Q: The target is prefoldin subunit 3 from Pneumocystis: MKSKEAPLNQKGIPTAPFVDKIEDYVTSQEQVEPTLRQFQKLIAKYRFMEISFQRHTAGLLEKIPEMDKTLQMLRFLESKKENKEPFETYFELDDTLYAKAVIPPTNKADIWLGVKANVMIEYPIPEAIEFLLSKLASAKESLKQYEEDLEFVRENITTLEVNIARIYNWVYLIYNIKKKANMNNRM

The starting minibinder is: SDDDDPNVLRLKILFMDGNPYLLVVRGKTPLAFPFDIAGDELGPVSRATYRRLVAELAKMRVVKA

Here is the predicted structure of the unmutated complex.
């Protein structure tokens, strides 16, 4: 019989079997080679998942700071609107020449969301803040989930590598001991 | 498009090199300001940055939420 299917965690990622006693998991010499092949296939599957989770994590780590900074800008604009304060800033026309800009409080902003290339969406500022808070919370939760999945996958790879090494050691030791005992009994 | 109305002041948030910029647009003349994360004040951008932002803005169109 093949080794039984690896149980899945709640996210559908296979759980590597950890074996305290090799004897409980591999009961005969004929089970050794199929079991090792199954563990190596699981490791390959985990390595593929690891790459996928790393890519998703990298994407989120890039986007989360962008959303945070955008939210900071929107809260600045909201505070100016709430206090009915225009804000002033300077634009550099040349090395020593600046133009003054006085921006009245406004209640709308166009925001590039990245959903469709070269498309901005106009929002009332309070709605933009609400949207970005929701999107940011979702992105942070996804990041947490991918990081947990990465840790899980890496722990299971390590468990399988240890199991493989223990199976090789057990087979080598038991086979040689048994062979030596059988030679002694033939006397 | 509504972005071209010379009587409407619009605020736009545009990303370049992973950094958001606030642009204030009236007609076709934007002002671009980097956000100062350490404070509540907006600061001016260099002319080279402004020209790049104008080029990126020219590629954009706006839809309403």
């Amino acid at each position: 019989m093949k080794s039984k299917e690896a149980p899945l965690n709640q996210k559908g990622i296979p759980t590597a079997p950890f074996v305290d006693k090799i004897e409980d998991y591999v009961t005969s010499q004929e089970q050794v080679e199929p079991t090792l092949r199954q563990f190596q296939k699981l490791i390959a599957k985990y390595r593929f998942m690891e790459i996928s989770f790393q890519r998703h994590t990298a994407g989120l780590l890039e986007k989360i700071p962008e959303m945070d900074k955008t939210l900071q800008m929107l809260r600045f604009l909201e505070s100016k609107k709430e206090n009915k304060e225009p804000f002033e800033t300077y634009f550099e026309l040349d090395d020593t020449l600046y133009a003054k800009a006085v921006i009245p409080p406004t209640n709308k902003a166009d925001i590039w969301l990245g959903v469709k290339a070269n498309v901005m969406i106009e929002y009332p500022i309070p709605e933009a803040i609400e949207f970005l808070l929701s999107k940011l919370a979702s992105a942070k939760e996804s990041l947490k989930q991918y990081e947990e999945d990465l840790e899980f996958v890496r722990e299971n790879i390590t468990t399988l590598e240890v199991n493989i090494a223990r199976i090789y050691n057990w087979v080598y030791l038991i086979y040689n001991i048994k062979k030596k005992a059988n030679m002694n009994n033939r006397m | 498009s509504d972005d071209d109305d010379p009587n409407v002041l619009r605020l736009k948030i545009l990303f370049m090199d992973g950094n958001p910029y606030l642009l204030v647009v009236r007609g076709k003349t934007p002002l671009a300001f980097p956000f100062d994360i350490a404070g509540d004040e907006l600061g001016p951008v260099s002319r080279a940055t402004y020209r790049r932002l104008v080029a990126e803005l020219a590629k954009m169109r706006v839809v309403k939420a």

All structures and outcomes here are computed predictions, and real binding may differ.

The first candidate combines F33S, F35S, L42M and V63F. Binder Phe33 rests on target Thr89 and Ile103, Phe35 on target Gln72, Met73 and Phe76, Leu42 on target Phe76 and Phe87, and Val63 on target Val119 and Ile121. Would these swaps leave binding unaffected?

A: No, predicted binding drops sharply, and no reliable complex emerges. Trading two aromatic rings for small, polar serines probably strips away hydrophobic packing, though no swap can be blamed individually.

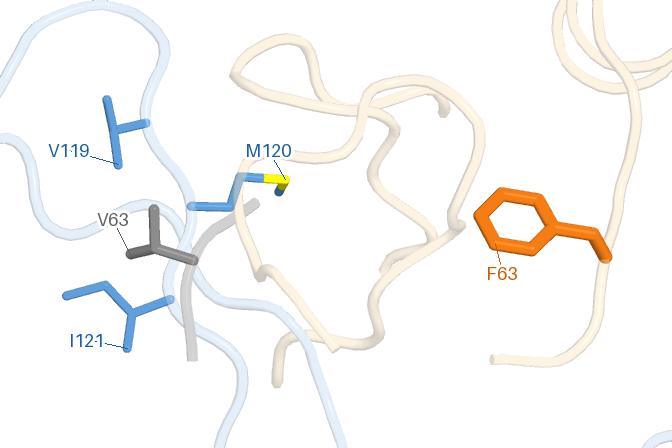
V63F overlaid on the earlier pose near target Val119, Met120 and Ile121, with the old side chain gray, the new one orange and target residues blue. Throughout, dashed lines are the polar contacts of just the one model drawn; only those that persist from model to model count as bonds in the text.

Q: Is combining L11E, F35Y, L42M and V62S favourable? Binder Leu11 touches target Leu77, Thr106 and Ala109, binder Phe35 and Leu42 share target Phe76, and binder Val62 meets target Asp110.

A: No, it is predicted to be very unfavourable, and the binder's placement becomes uncertain. One plausible cause is that its Glu11 brings a charge into a largely nonpolar site.

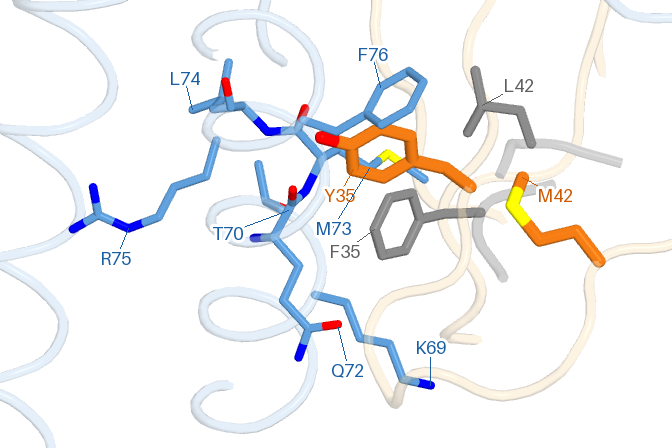
F35Y and L42M overlaid on the earlier pose, near target Gln72, Met73 and Phe76.

Q: Is a candidate with L9I, P20Q, M60L and V62W stronger? Binder Leu9 contacts target Pro104, Pro20 target Lys69 and Met73, Met60 target Trp112, Asn118 and Met120, and Val62 target Asp110.

A: No, it is predicted to be weaker. With no dependable pose, there are no contacts to explain why.

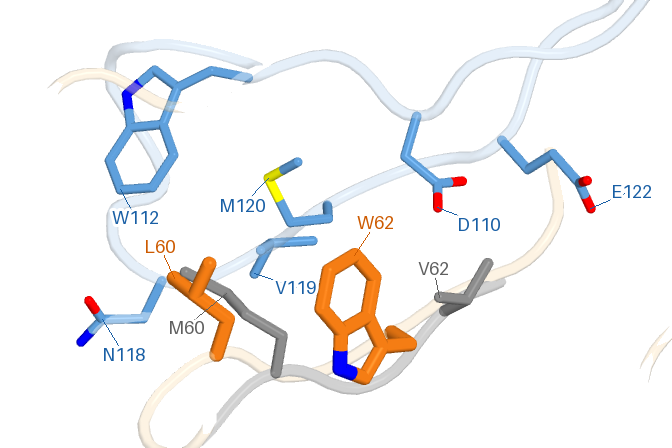
M60L and V62W beside target Asp110, Trp112, Asn118 and Met120.

Q: Binder Phe15 lies against target Glu66, Thr70 and Trp112. Is it true that F15I would make no difference?

A: No, predicted binding rises, and this becomes the working design. Binder Ile15 keeps only target Glu66, while binder Pro20 picks up target Thr70, and binder Asp3 no longer sits near the like charge of target Asp110. The smaller, beta-branched isoleucine may suit this strand and let its neighbours settle against the target helix.

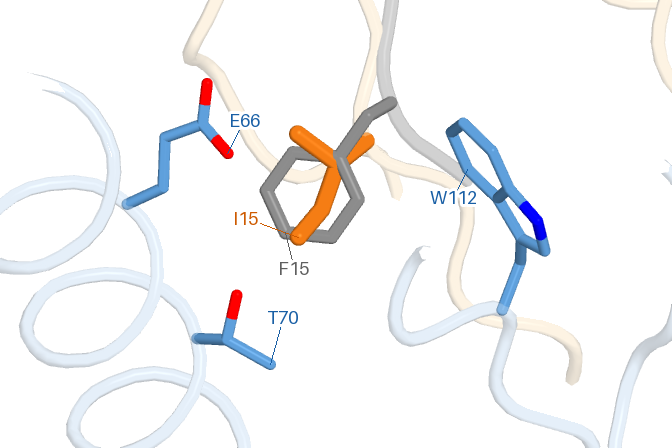
F15I with target Glu66, Thr70 and Trp112.

Q: Could you say whether adding L14M, A38E, D40N and V45Q is favourable? Binder Leu14 touches target Trp112, Ala38 has no lasting partner, and binder Asp40 and Val45 only graze target Phe76 and Glu92, respectively.

A: Yes, the prediction is favourable, and all four join the working design. Binder Met14 stays on target Trp112, Glu38 brushes target Phe76, and binder Asn40 and Gln45 make no stable contact. Target Phe87 now meets binder Leu11 instead of Leu42. These shifts do not clearly explain the gain.

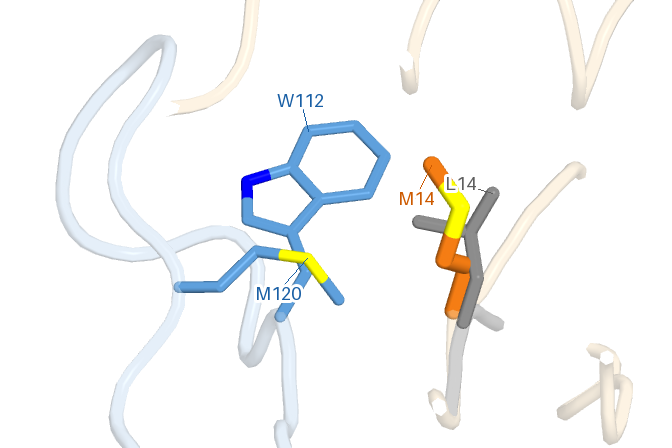
L14M beside target Trp112 and Met120.

Q: Do E38D, R47K, M60I and V63R make a stronger binder? Binder Glu38 skims target Phe76, Arg47 forms a salt bridge with target Glu92, Met60 covers target Trp112, Asn118 and Met120, and Val63 touches target Val119.

A: No, this candidate is predicted to be far weaker. Binder Asp38 loses contact, Lys47 pairs with target Asp95, Ile60 adds target Val119, and Arg63 keeps valine's contacts. A charge beside the target's nonpolar Val119 may be costly, but the contacts alone do not explain so large a loss.

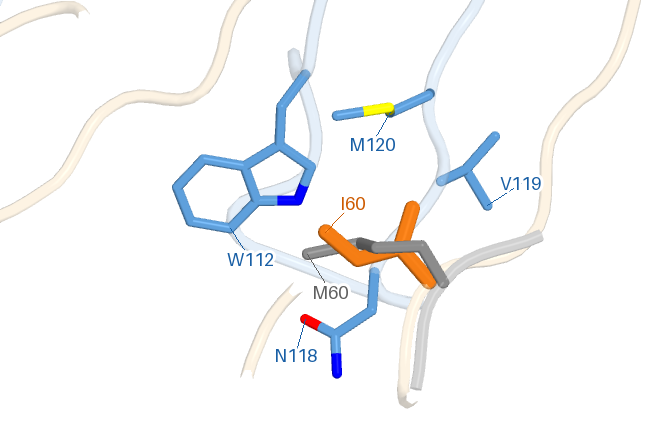
M60I near target Trp112, Asn118, Val119 and Met120, with the old binder overlaid on the new pose.

Q: Would M16K with V63I leave binding unchanged? Binder Met16 has no regular target contact, while Val63 rests on target Val119 and makes backbone hydrogen bonds to target Met120 and Glu122.

A: No, binding is expected to drop. Binder Lys16 finds no partner and Ile63 keeps the same ones as valine, so the interface offers no clear reason.

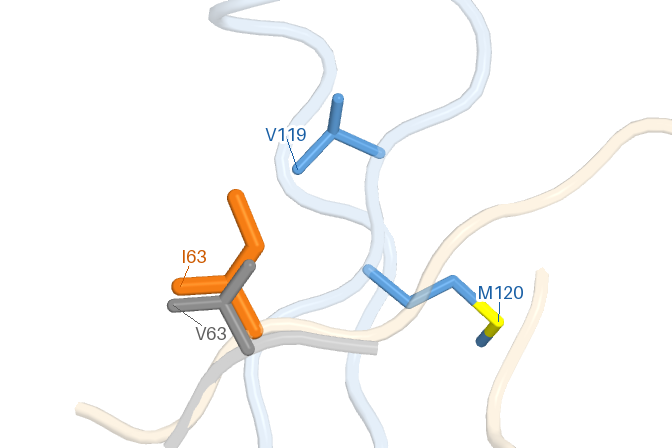
V63I beside target Val119 and Met120.

Q: In the working design, binder Leu42 has no consistent contact with the target. Is L42P a favourable swap?

A: No, it is modelled as unfavourable here. Binder Pro42 reaches target Tyr90 and Tyr98, and Phe35 gains target Phe76, but binder Leu11 loses target Phe87 and Lys64 loses target Glu122. In this sequence, proline may shift the binder at the expense of packing elsewhere.

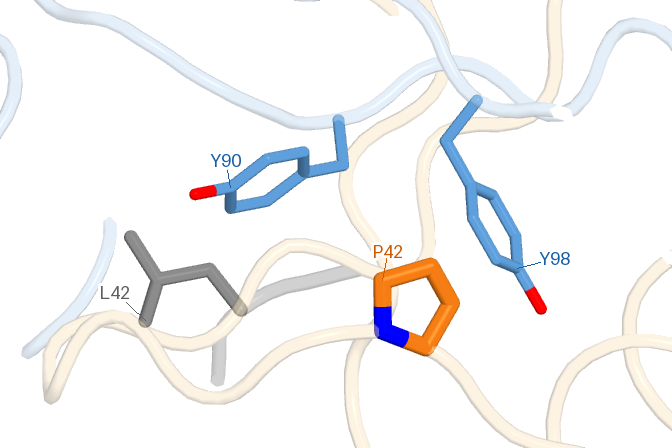
L42P near target Tyr90 and Tyr98, with the old binder overlaid on the new pose.

Q: Binder Ala65 touches target Tyr123 and shares a backbone hydrogen bond with target Glu122. Is the A65I candidate stronger?

A: No, it is predicted to bind about as well, and is not kept. Binder Ile65 contacts target Ile121 and Tyr123 but loses the hydrogen bond, so the effects may cancel.

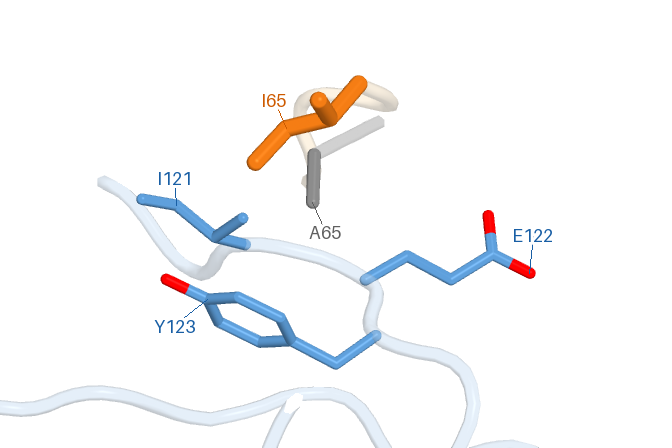
A65I with target Ile121, Glu122 and Tyr123.

Q: Binder Arg10 forms salt bridges with target Asp110 and Glu122, and binder Val63 sits on target Val119. Is binding unaffected by R10N with V63K?

A: No, computed binding falls steeply, leaving no trustworthy pose. Neutral asparagine cannot replace those salt bridges, and lysine brings charge to a hydrophobic contact. Either or both could be responsible.

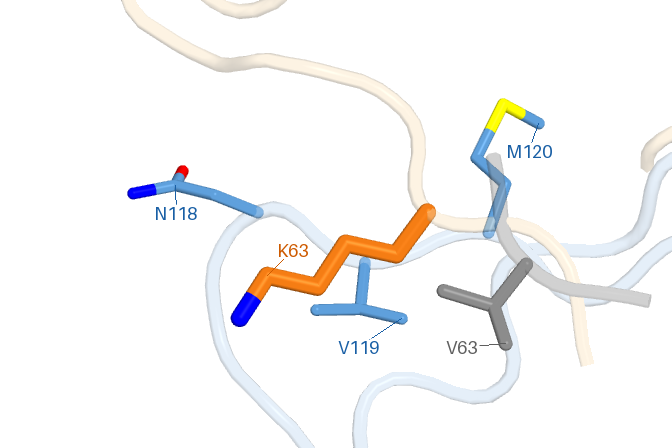
V63K overlaid on the earlier pose, near target Asn118, Val119 and Met120.

Q: Binder Asp36 has no settled partner on the target. Would D36I be favourable?

A: No, the prediction is unfavourable. Binder Ile36 gains target Phe76, while binder Leu11 loses target Phe87. The added hydrophobic contact may disturb a more useful fit.

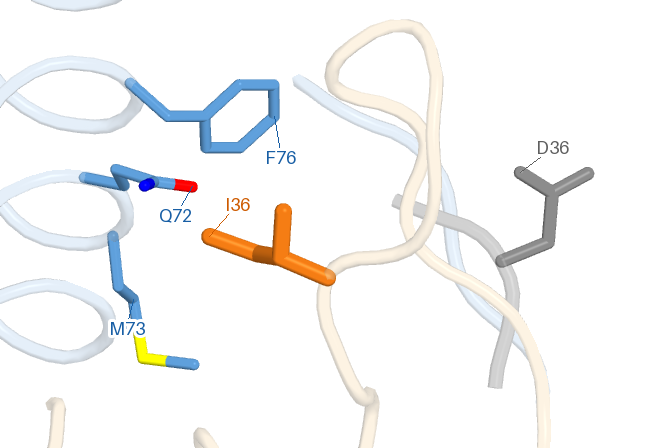
D36I near target Gln72, Met73 and Phe76, with the old binder overlaid on the new pose.

Q: Binder Ile13 nestles against target Met73, Leu74 and Ile111, with backbone hydrogen bonds to target Asp110 and Trp112. Does I13R bind more strongly?

A: No, predicted binding is much weaker, with no convincing arrangement of the complex. A long, charged arginine probably cannot be accommodated among these nonpolar side chains, and may disrupt the strand pairing too.

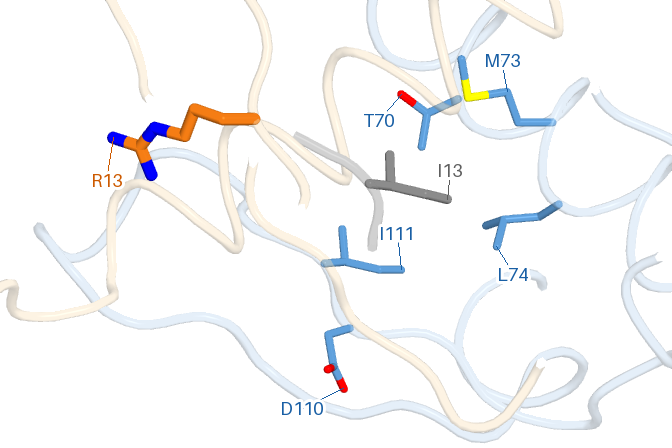
I13R overlaid on the earlier pose, among target Thr70, Met73, Leu74 and Ile111.

Q: Is it true that P30I with V63I would leave binding as it is? Binder Pro30 makes no persistent contact, and Val63 still lies on target Val119.

A: No, predicted binding rises, and both swaps enter the working design. Binder Ile30 has no target partner, and Ile63 keeps valine's contacts. Elsewhere, binder Leu9 gains target Pro104, Met14 gains target Met120, and the Gly18 backbone hydrogen-bonds to target Lys69. Since V63I also appears in a losing candidate, removing proline from a binder strand may be what helps, but neither swap is tested alone.

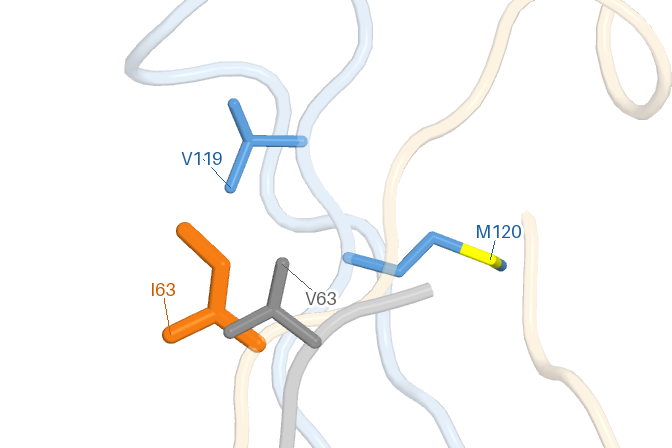
V63I with target Val119 and Met120.

Q: Could you say whether G39R with L42P is favourable? Binder Gly39 lacks a stable contact, while Leu42 now rests on target Phe76, Phe87 and Thr89.

A: Yes, the pair is predicted to be favourable and joins the working design. Binder Pro42 holds target Phe76 and Phe87, Arg39 has no fixed partner, and binder Phe33 trades target Ile103 for Phe91. Proline meets a different patch than it does with L42P alone, so its value probably depends on context, whether binder Arg39 or the swaps adopted in between.

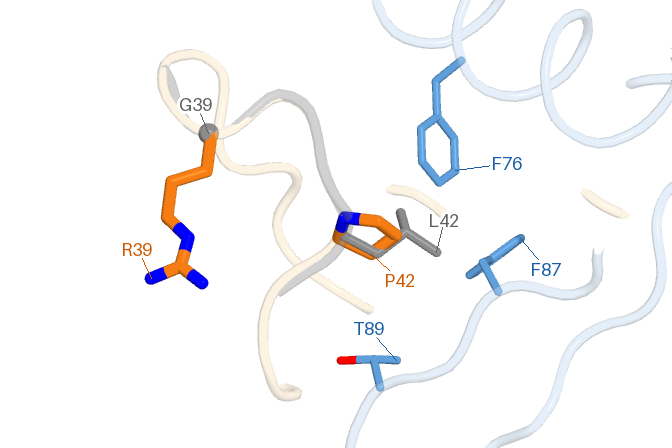
L42P and G39R with target Phe76, Phe87 and Thr89.

Q: Is a candidate with K12R, F35L, R61Y and I63H stronger? Binder Lys12 forms a salt bridge with target Asp110, Phe35 covers target Gln72, Met73 and Phe76, Arg61 pairs backbones with target Asn118 and Met120, and Ile63 touches target Val119 and Ile121.

A: No, it is expected to be far weaker, and its pose is unresolved. Losing the ring at binder position 35 and making position 63 more polar are plausible causes, though the four effects cannot be separated.

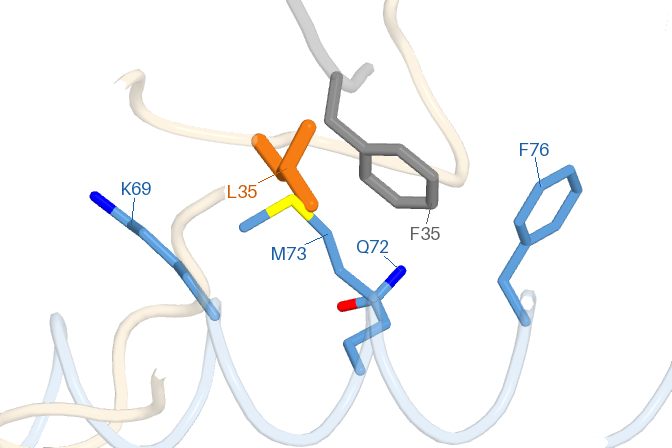
F35L overlaid on the earlier pose, near target Lys69, Gln72, Met73 and Phe76.

Q: Would L22F, L31I, R47N and A65N leave binding unaffected? Binder Leu22 touches target Leu77 and Phe87, Leu31 target Phe91, and Ala65 target Glu122 and Tyr123, while binder Arg47 forms salt bridges with target Glu92 and Asp95.

A: Yes, predicted binding is essentially unaffected, so the working design stays. Binder Phe22 meets target Met73, Phe76 and Leu77, binder Ile31 and Asn65 preserve the old contacts, and Asn47 hydrogen-bonds to target Glu92. These positions seem tolerant, although gains could be masking losses.

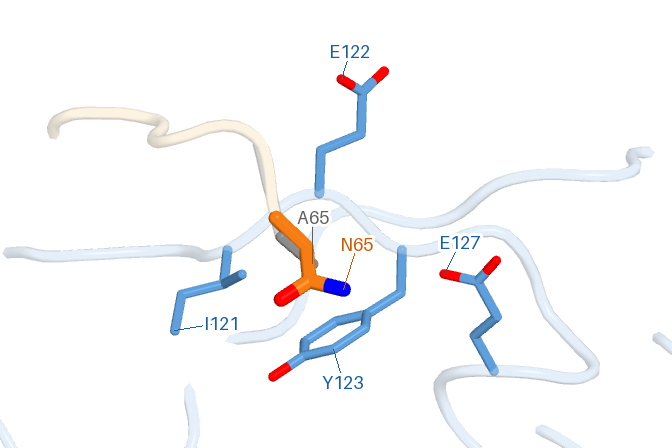
A65N beside target Ile121, Glu122, Tyr123 and Glu127.

Q: Which design is best overall?

A: The one carrying L14M, F15I, P30I, A38E, G39R, D40N, L42P, V45Q and V63I. It is predicted to bind far better than the start, with a confidently modelled interface.

Its sequence is: SDDDDPNVLRLKIMIMDGNPYLLVVRGKTILAFPFDIERNEPGPQSRATYRRLVAELAKMRVIKA

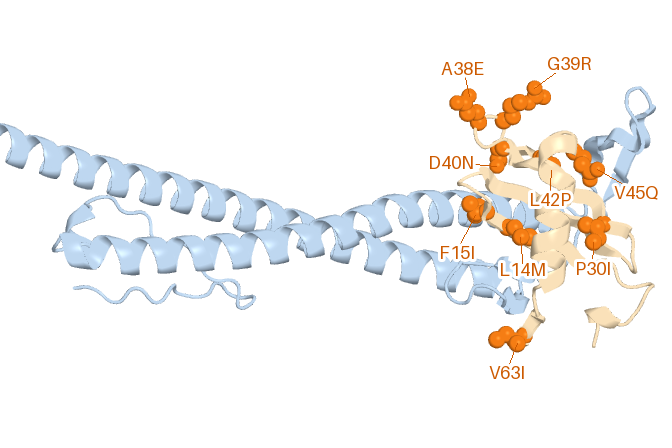
The whole final complex, with the target pale blue, the binder pale orange and side chains that differ from the start as orange spheres.

Q: What does this target want from a binder?

A: The predictions favour backbone strand pairing supported by hydrophobic packing. Binder Leu11 and Ile13 pair with the target strand at Asp110 and Trp112 while their nonpolar side chains reach the target helix around Met73, Leu74 and Leu77. Binder positions 61, 63 and 65 pair along target Asn118 to Glu122, with valine or isoleucine at 63 against target Val119.

Around these strands, the best designs keep aromatic binder Phe33 near target Thr89 and Phe35 against the target helix, plus positive binder Arg10 and Lys12 facing the acidic patch of target Asp110 and Glu122. Isoleucine is preferred to phenylalanine at binder position 15, while proline at 42 suits only some backgrounds.

The predictions argue most directly against arginine at binder position 13. Combined swaps also suggest avoiding charge at binder positions 11 and 63, shrinking the rings at 33 and 35, or removing the charge at 10. Extra hydrophobic contact, as at binder position 36 or 65, does not by itself improve predicted binding.